# Reading a nanobody's interface with a bacterial HMA domain

A lone arginine supplies the only positive charge in this site on a bacterial HMA domain-containing protein. It shares a mostly helical surface with aspartates, a methionine and several small residues.

Target sequence: MADQKVTLKVENMSCGHCSGMVQRTLEGIDGLKDISVDLEGKKAVFSADPSLAQTAADAVTDAGYPASVA

Starting nanobody (VHH): QVQLVESGGGSVQAGGSLRLSCAASGKDLFLLAMGWFRQAPGKEREGVAALNVLSGKTYYADSVKGRFTVSLDNAKNTVYLQMNSLKPEDTALYYCAATVKYRRDILDVSNYDYWGQGTQVTVSA

A model of the two together, with the target as the first chain:
Amino acid sequence: MADQKVTLKVENMSCGHCSGMVQRTLEGIDGLKDISVDLEGKKAVFSADPSLAQTAADAVTDAGYPASVA
Amino acid sequence: QVQLVESGGGSVQAGGSLRLSCAASGKDLFLLAMGWFRQAPGKEREGVAALNVLSGKTYYADSVKGRFTVSLDNAKNTVYLQMNSLKPEDTALYYCAATVKYRRDILDVSNYDYWGQGTQVTVSA
Repeated sequence: MADQKVTLKVENMSCGHCSGMVQRTLEGIDGLKDISVDLEGKKAVFSADPSLAQTAADAVTDAGYPASVA
Repeated sequence: QVQLVESGGGSVQAGGSLRLSCAASGKDLFLLAMGWFRQAPGKEREGVAALNVLSGKTYYADSVKGRFTVSLDNAKNTVYLQMNSLKPEDTALYYCAATVKYRRDILDVSNYDYWGQGTQVTVSA
């Protein structure tokens, strides 16, 4: 099955440093591709198997940025 | 590649204190977790204390809570383990470990990619 677009709603992301931290967190998850963090929109977007969506949200939350699958 | 170098091990009497250090180095050093593990003779390596490098949140094995403190100096990529109120049961080879991957159980040995060679801690009665 082809990867799908996954969007996370991300809280506490207030500056470029914060969006960089979210980016690095997502880069630590095997299987995520085309990661883009939208600071203004409070979202992170990537391509992945849908089964990884909650894992990505949990990882970003554990890094200090509460996140949920949109 | 990540290299981890531990220091600070030694011998101390029960009730004493030791402070371990682990300096991380390497190219493209984007660590997500660092921690301390230990292996006593005849036992499996077990998690002692670890932290999420980004949030600074710390995690401890029940056996060391209240006695051990893990901390990180981000500027030096160095993690420390302050060990107070040491007991003979704490005698072990202590390993520093790190990973660049997200894992849910930060104290699980199987979740770490990089390891130091270990530093011996011996606590005499």

Every complex described here is a computed model, and every outcome is a prediction rather than a measurement. Numbering runs sequentially along each chain and follows no antibody scheme. Each design makes swaps in the parent, the best nanobody so far, and is compared with it.

## CDR1 and the CDR3 tyrosine

What does F30W in CDR1 do?

Prediction: Predicted binding is essentially unchanged, and the parent stays. Tryptophan rests against the target's R24 just as phenylalanine does. Aromatic rings pair well with arginine, but the larger ring seems to add nothing.

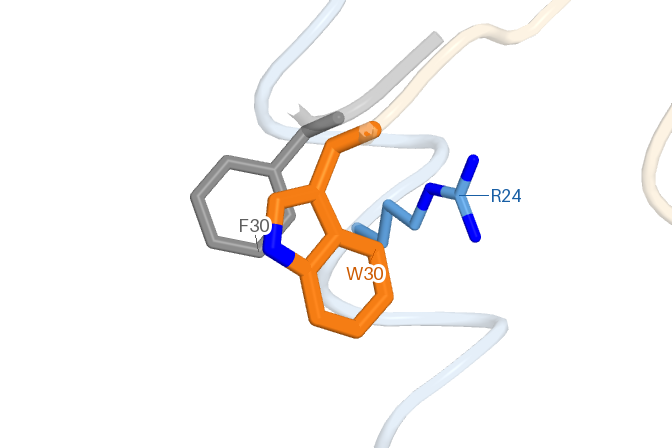
F30W beside target R24, with the old side chain gray, the new one orange and the target blue. Only one of the repeated predictions is pictured each time, with dashes for its possible hydrogen bonds; the text goes by what most predictions agree on, which may be fewer bonds.

How does Y102F in CDR3 fare?

Prediction: It ranks far worse. The binder's Y102 lies against target T55, A59 and D62, hydrogen-bonds to D62, and makes a main-chain hydrogen bond with target G28. The variant cannot be placed reliably, which suggests that the missing hydroxyl matters, probably as a donor to the aspartate.

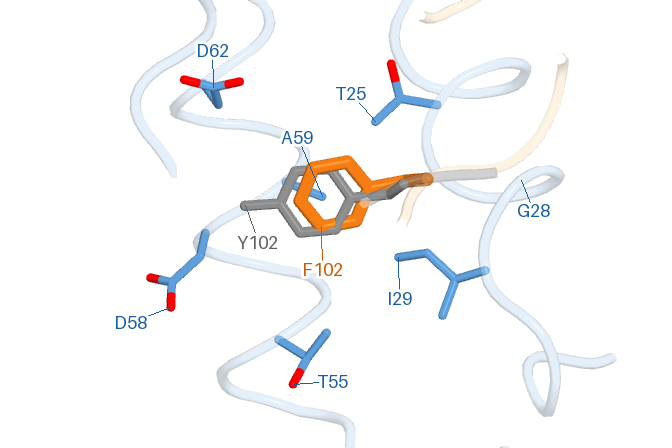
Y102F near target G28, T55, A59 and D62.

What about Y102G at the same position?

Prediction: Predicted affinity decreases sharply, and no dependable complex emerges. Glycine could in principle keep the backbone bond to target G28, but it has neither a ring to cover A59 nor a hydroxyl to offer D62.

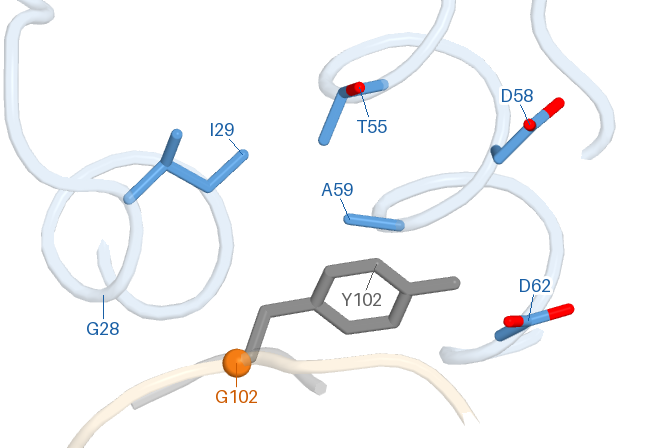
Y102G laid onto the parent's pose, near target G28, T55, A59 and D62.

What happens when CDR1 takes F30Y and L32V together?

Prediction: Predicted binding is greatly reduced. In the parent, F30 leans on target R24, while L32 only grazes target R24, T25 and G28. Both swaps are chemically modest, yet the binder's placement becomes uncertain, and the contacts do not reveal which is responsible.

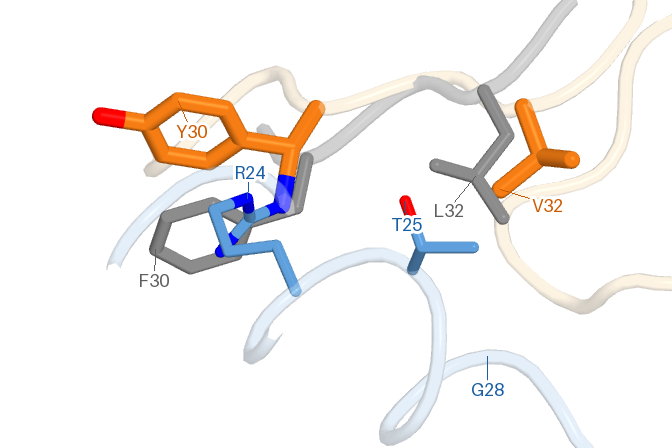
F30Y and L32V beside target R24, T25 and G28.

How does L54F in CDR2 combine with Y102K in CDR3?

Prediction: The design ranks far worse, with no trustworthy binding geometry. The parent's L54 touches target M21 and A63. Losing the tyrosine's contacts could explain the drop, as the earlier swaps at 102 suggest, so this pair says little about position 54.

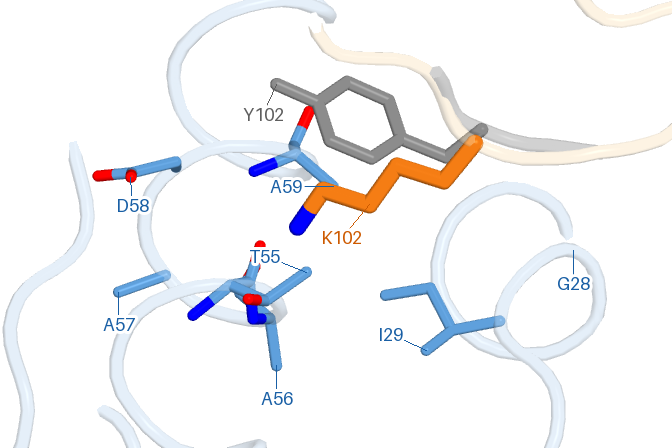
Y102K laid onto the parent's pose, near target G28, T55, D58 and A59.

## Loop positions beside the contact surface

What follows from A33S in CDR1 with R103Y in CDR3?

Prediction: Predicted binding is improved, and both swaps carry forward. Neither position keeps a consistent contact with the target, before or after. An effect on loop shape is possible, but the contacts do not explain the gain.

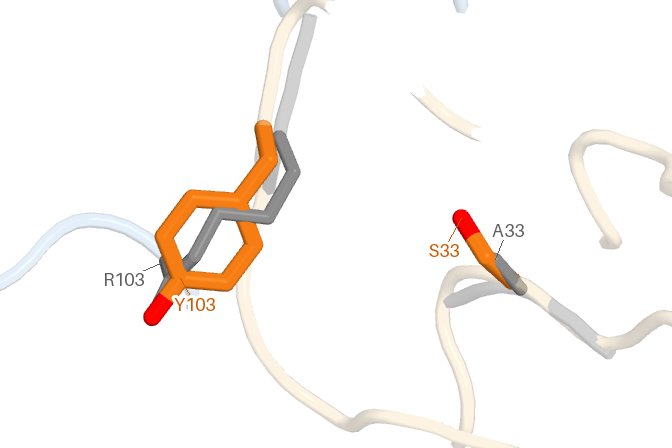
A33S and R103Y, with no target residue close enough to draw.

Where do I106L and S110N, both in CDR3, leave the design?

Prediction: It ranks better and becomes the parent. Both positions lack lasting target contacts in either form, and the binder's K101 stops packing against target D30. The cause of the gain is unclear, and neither swap can be credited alone.

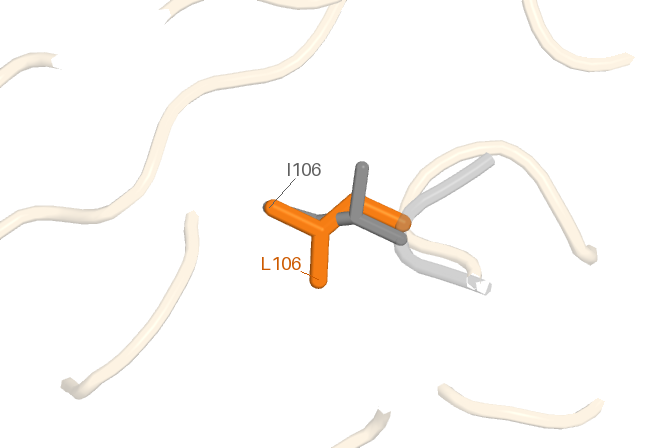
I106L, with no target residue near enough to show.

## CDR2 and CDR3 along the acidic helix

What is the effect of S55R in CDR2?

Prediction: The swap is predicted to diminish binding greatly. Serine hydrogen-bonds to the backbone of target D62 and sits against A63, whereas arginine keeps only the A63 contact. A short donor that fits the backbone appears more useful here than a long, positive side chain.

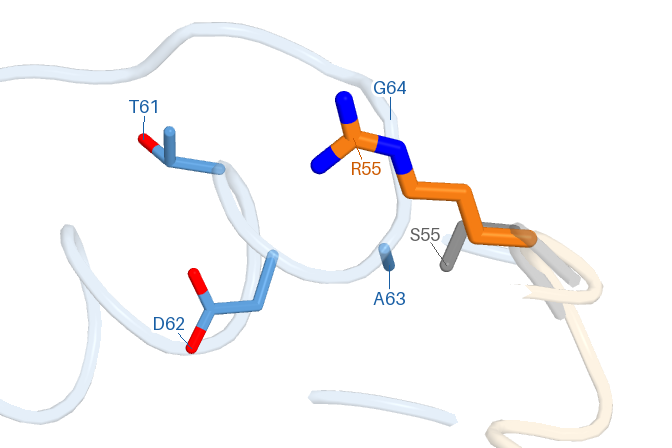
S55R beside target T61, D62, A63 and G64.

How does CDR3 respond to Y102K with R104Y?

Prediction: Predicted affinity decreases steeply, and the complex is poorly defined. The parent's R104 lies along target D58 and forms a salt bridge with it. Neutral tyrosine cannot make that bridge, and the design also gives up the ring at 102, so either loss may contribute.

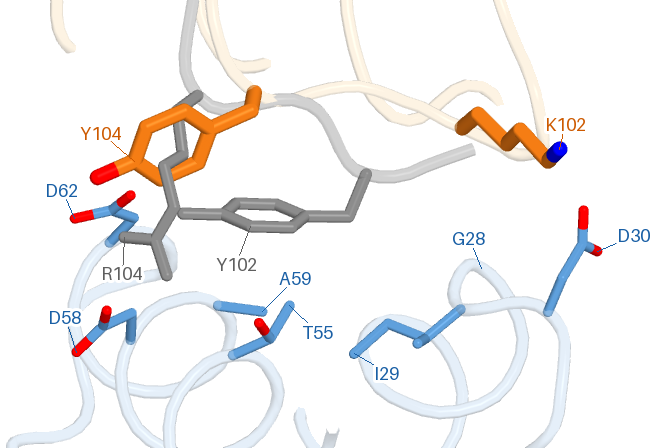
Y102K and R104Y laid onto the parent's pose, near target T55, D58 and D62.

And if the pair is Y102R and R104S?

Prediction: This design ranks far below the parent, without a credible docked arrangement. Arginine at 102 apparently cannot make up for losing both the tyrosine's fit against target A59 and D62 and the salt bridge from 104 to target D58.

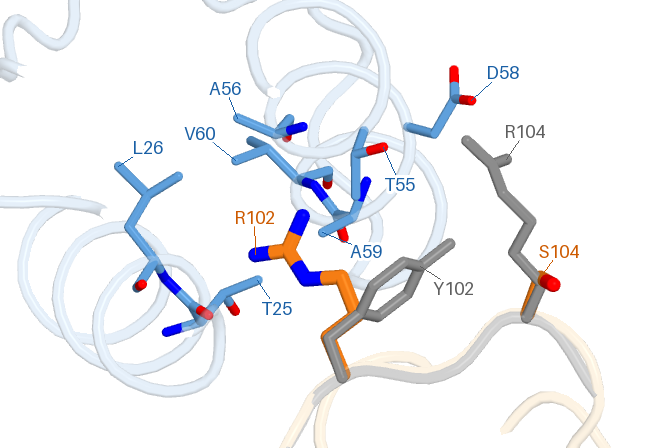
Y102R and R104S laid onto the parent's pose, near target T55, D58 and A59.

What does R104L do on its own?

Prediction: Predicted binding is severely reduced, and the binder has no reliable placement even with Y102 intact. Leucine offers nonpolar surface but no charge, which points to the salt bridge with target D58 as an important part of arginine's role.

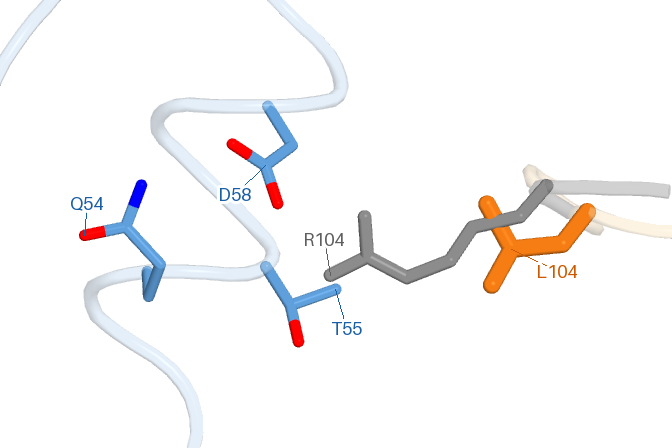
R104L beside target Q54, T55 and D58.

How do L54Y and S55W fare together in CDR2?

Prediction: They rank far worse, leaving the modeled complex uncertain. Both original residues touch target A63, and S55 bonds to the backbone of target D62. Tryptophan removes the serine hydroxyl and may crowd the helix end, though the tyrosine's share cannot be separated.

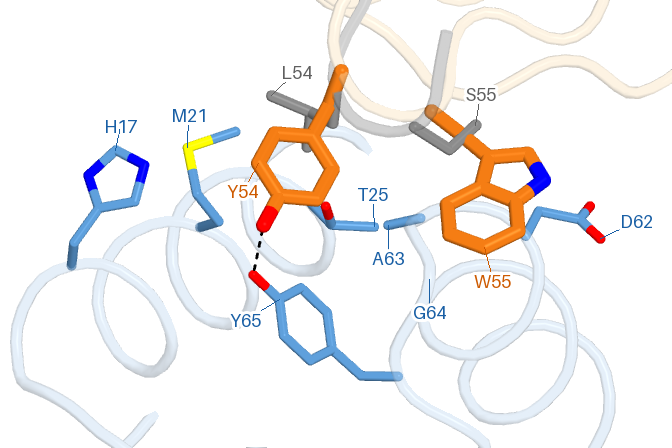
L54Y and S55W near target M21, D62, A63 and G64.

What comes of N52D, also in CDR2?

Prediction: Expected affinity decreases heavily. Asparagine only brushes target D62 and A63, yet the aspartate variant finds no convincing fit. Since the two side chains are similar in size, repulsion from D62 or loss of the amide donor is a plausible cause.

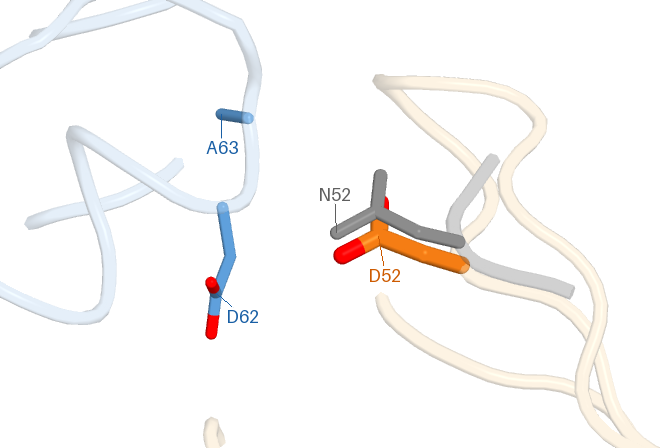
N52D beside target D62 and A63.

## Contacts across both helices

What results from L32Y in CDR1 with Y102S in CDR3?

Prediction: The pair is predicted to diminish binding substantially, and its position on the target is unresolved. In this parent, L32 rests on target T25. Serine is probably too short to replace Y102 against target A59 and D62, which obscures any effect of the ring at 32.

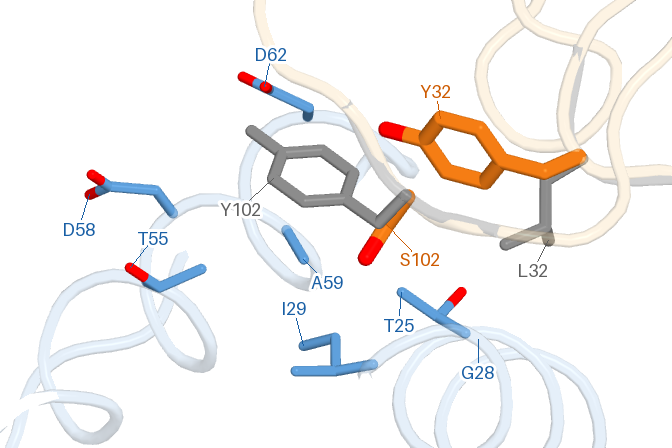
L32Y and Y102S laid onto the parent's pose, near target T25, G28, A59 and D62.

How does the single swap L32I compare with the parent?

Prediction: It ranks worse. Leucine's packing against target T25 gives way to glancing contact with R24 and T25. Isoleucine has the same atoms but branches closer to the backbone, so shape seems to matter here.

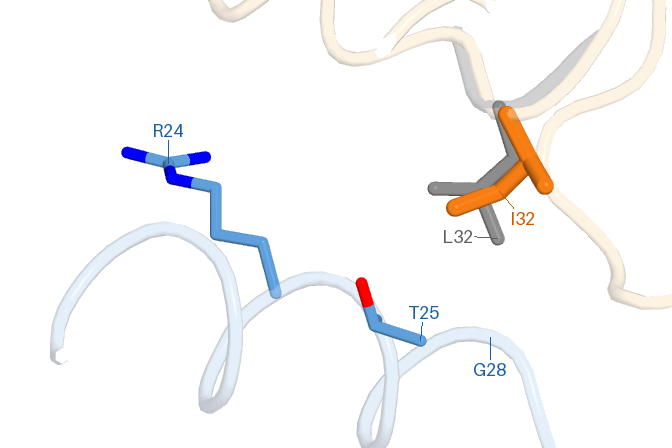
L32I beside target R24, T25 and G28.

What happens with Y102F and R104K in CDR3?

Prediction: Predicted binding is sharply reduced, with no well-defined complex. A ring and a positive charge remain, but the hydroxyl facing target D62 and the guanidinium facing target D58 are gone. Y102F alone causes a large drop in an earlier parent, so lysine's own effect is unknown.

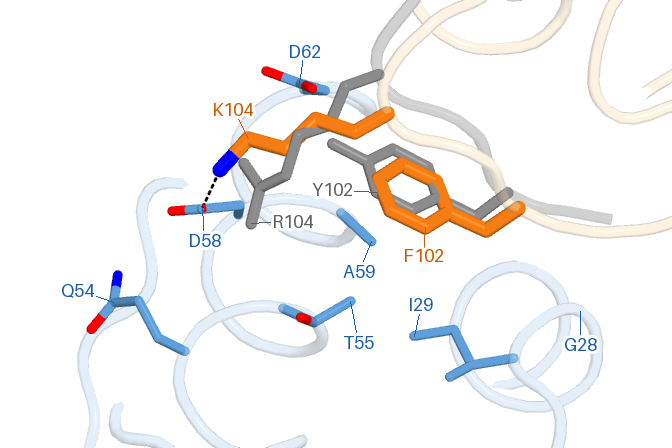
Y102F and R104K near target T55, D58, A59 and D62.

What does L54F in CDR2 do by itself?

Prediction: It is predicted to boost binding, and the design becomes the parent. Leucine at this stage packs only against target A63, while phenylalanine also reaches target M21 and R24. The broader ring plausibly spans the two helices, and its earlier poor showing probably reflects the accompanying Y102K.

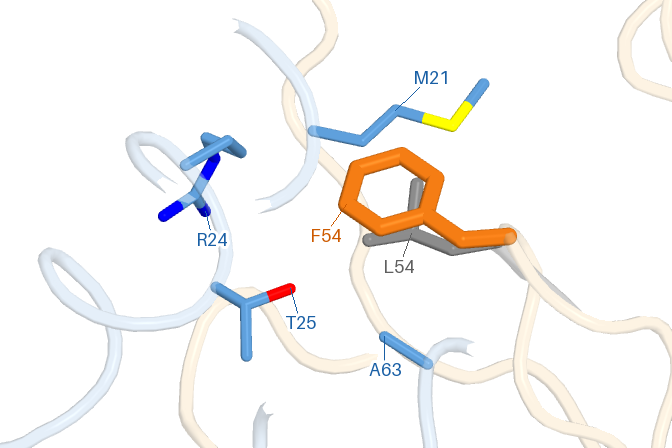
L54F beside target M21, R24, T25 and A63.

How do L32F in CDR1 and R104H in CDR3 perform?

Prediction: They rank far worse, and the binder cannot be positioned with confidence. The parent's L32 nestles against target R24 and T25, while R104 hydrogen-bonds to target T55 and pairs with D58. Shorter, mostly neutral histidine is unlikely to keep that salt bridge, though the bulk at 32 may also contribute.

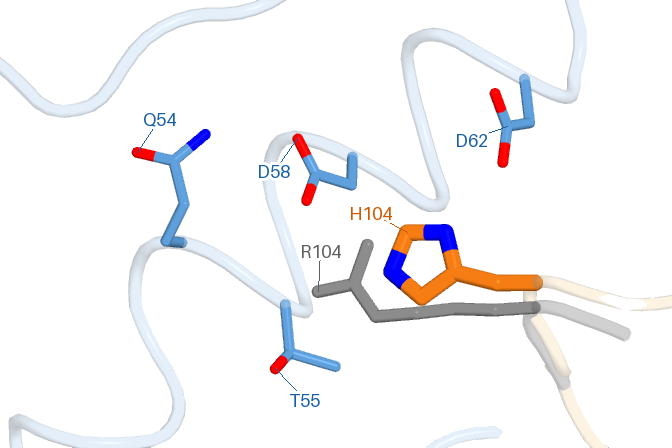
R104H near target Q54, T55, D58 and D62.

## The whole interface

The best design carries A33S, L54F, R103Y, I106L and S110N. It ranks far better than the starting nanobody, and its interface is predicted with confidence.

Final sequence: QVQLVESGGGSVQAGGSLRLSCAASGKDLFLLSMGWFRQAPGKEREGVAALNVFSGKTYYADSVKGRFTVSLDNAKNTVYLQMNSLKPEDTALYYCAATVKYYRDLLDVNNYDYWGQGTQVTVSA

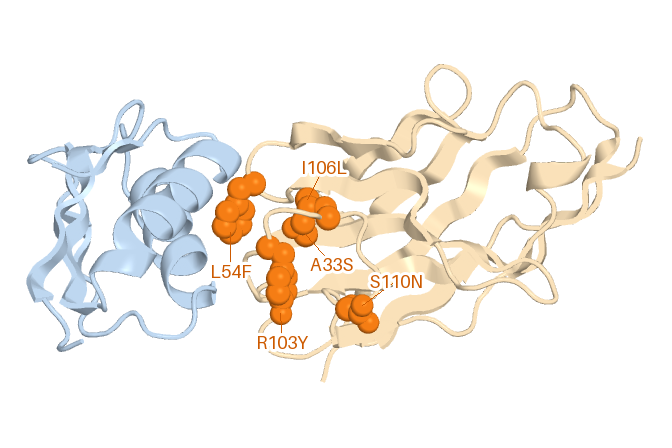
The final complex, with the target pale blue, the binder pale orange and side chains that differ from the start as orange spheres.

In CDR3, the predictions favor tyrosine at 102, whose ring covers target I29, T55 and A59 and which hydrogen-bonds to G28 and D62. They also favor arginine at 104, facing target D58 and T55. In CDR2, they prefer small, neutral hydrogen-bonding residues, N52 and S55, at the backbone of target D62, with phenylalanine at 54 reaching target M21, R24 and A63.

In CDR1, leucine at 32 fits target R24 and T25, and position 30 accepts phenylalanine or tryptophan. The binder's K57 and K101 form salt bridges with target D62 and D30, and its V100 backbone bonds to target R24, although no swap tests these positions.

The models argue against replacing Y102 or R104, adding a negative charge at 52, putting a bulky residue at 55, or using isoleucine at 32. Although the site is acidic, positive charge appears useful only where the side chain also fits.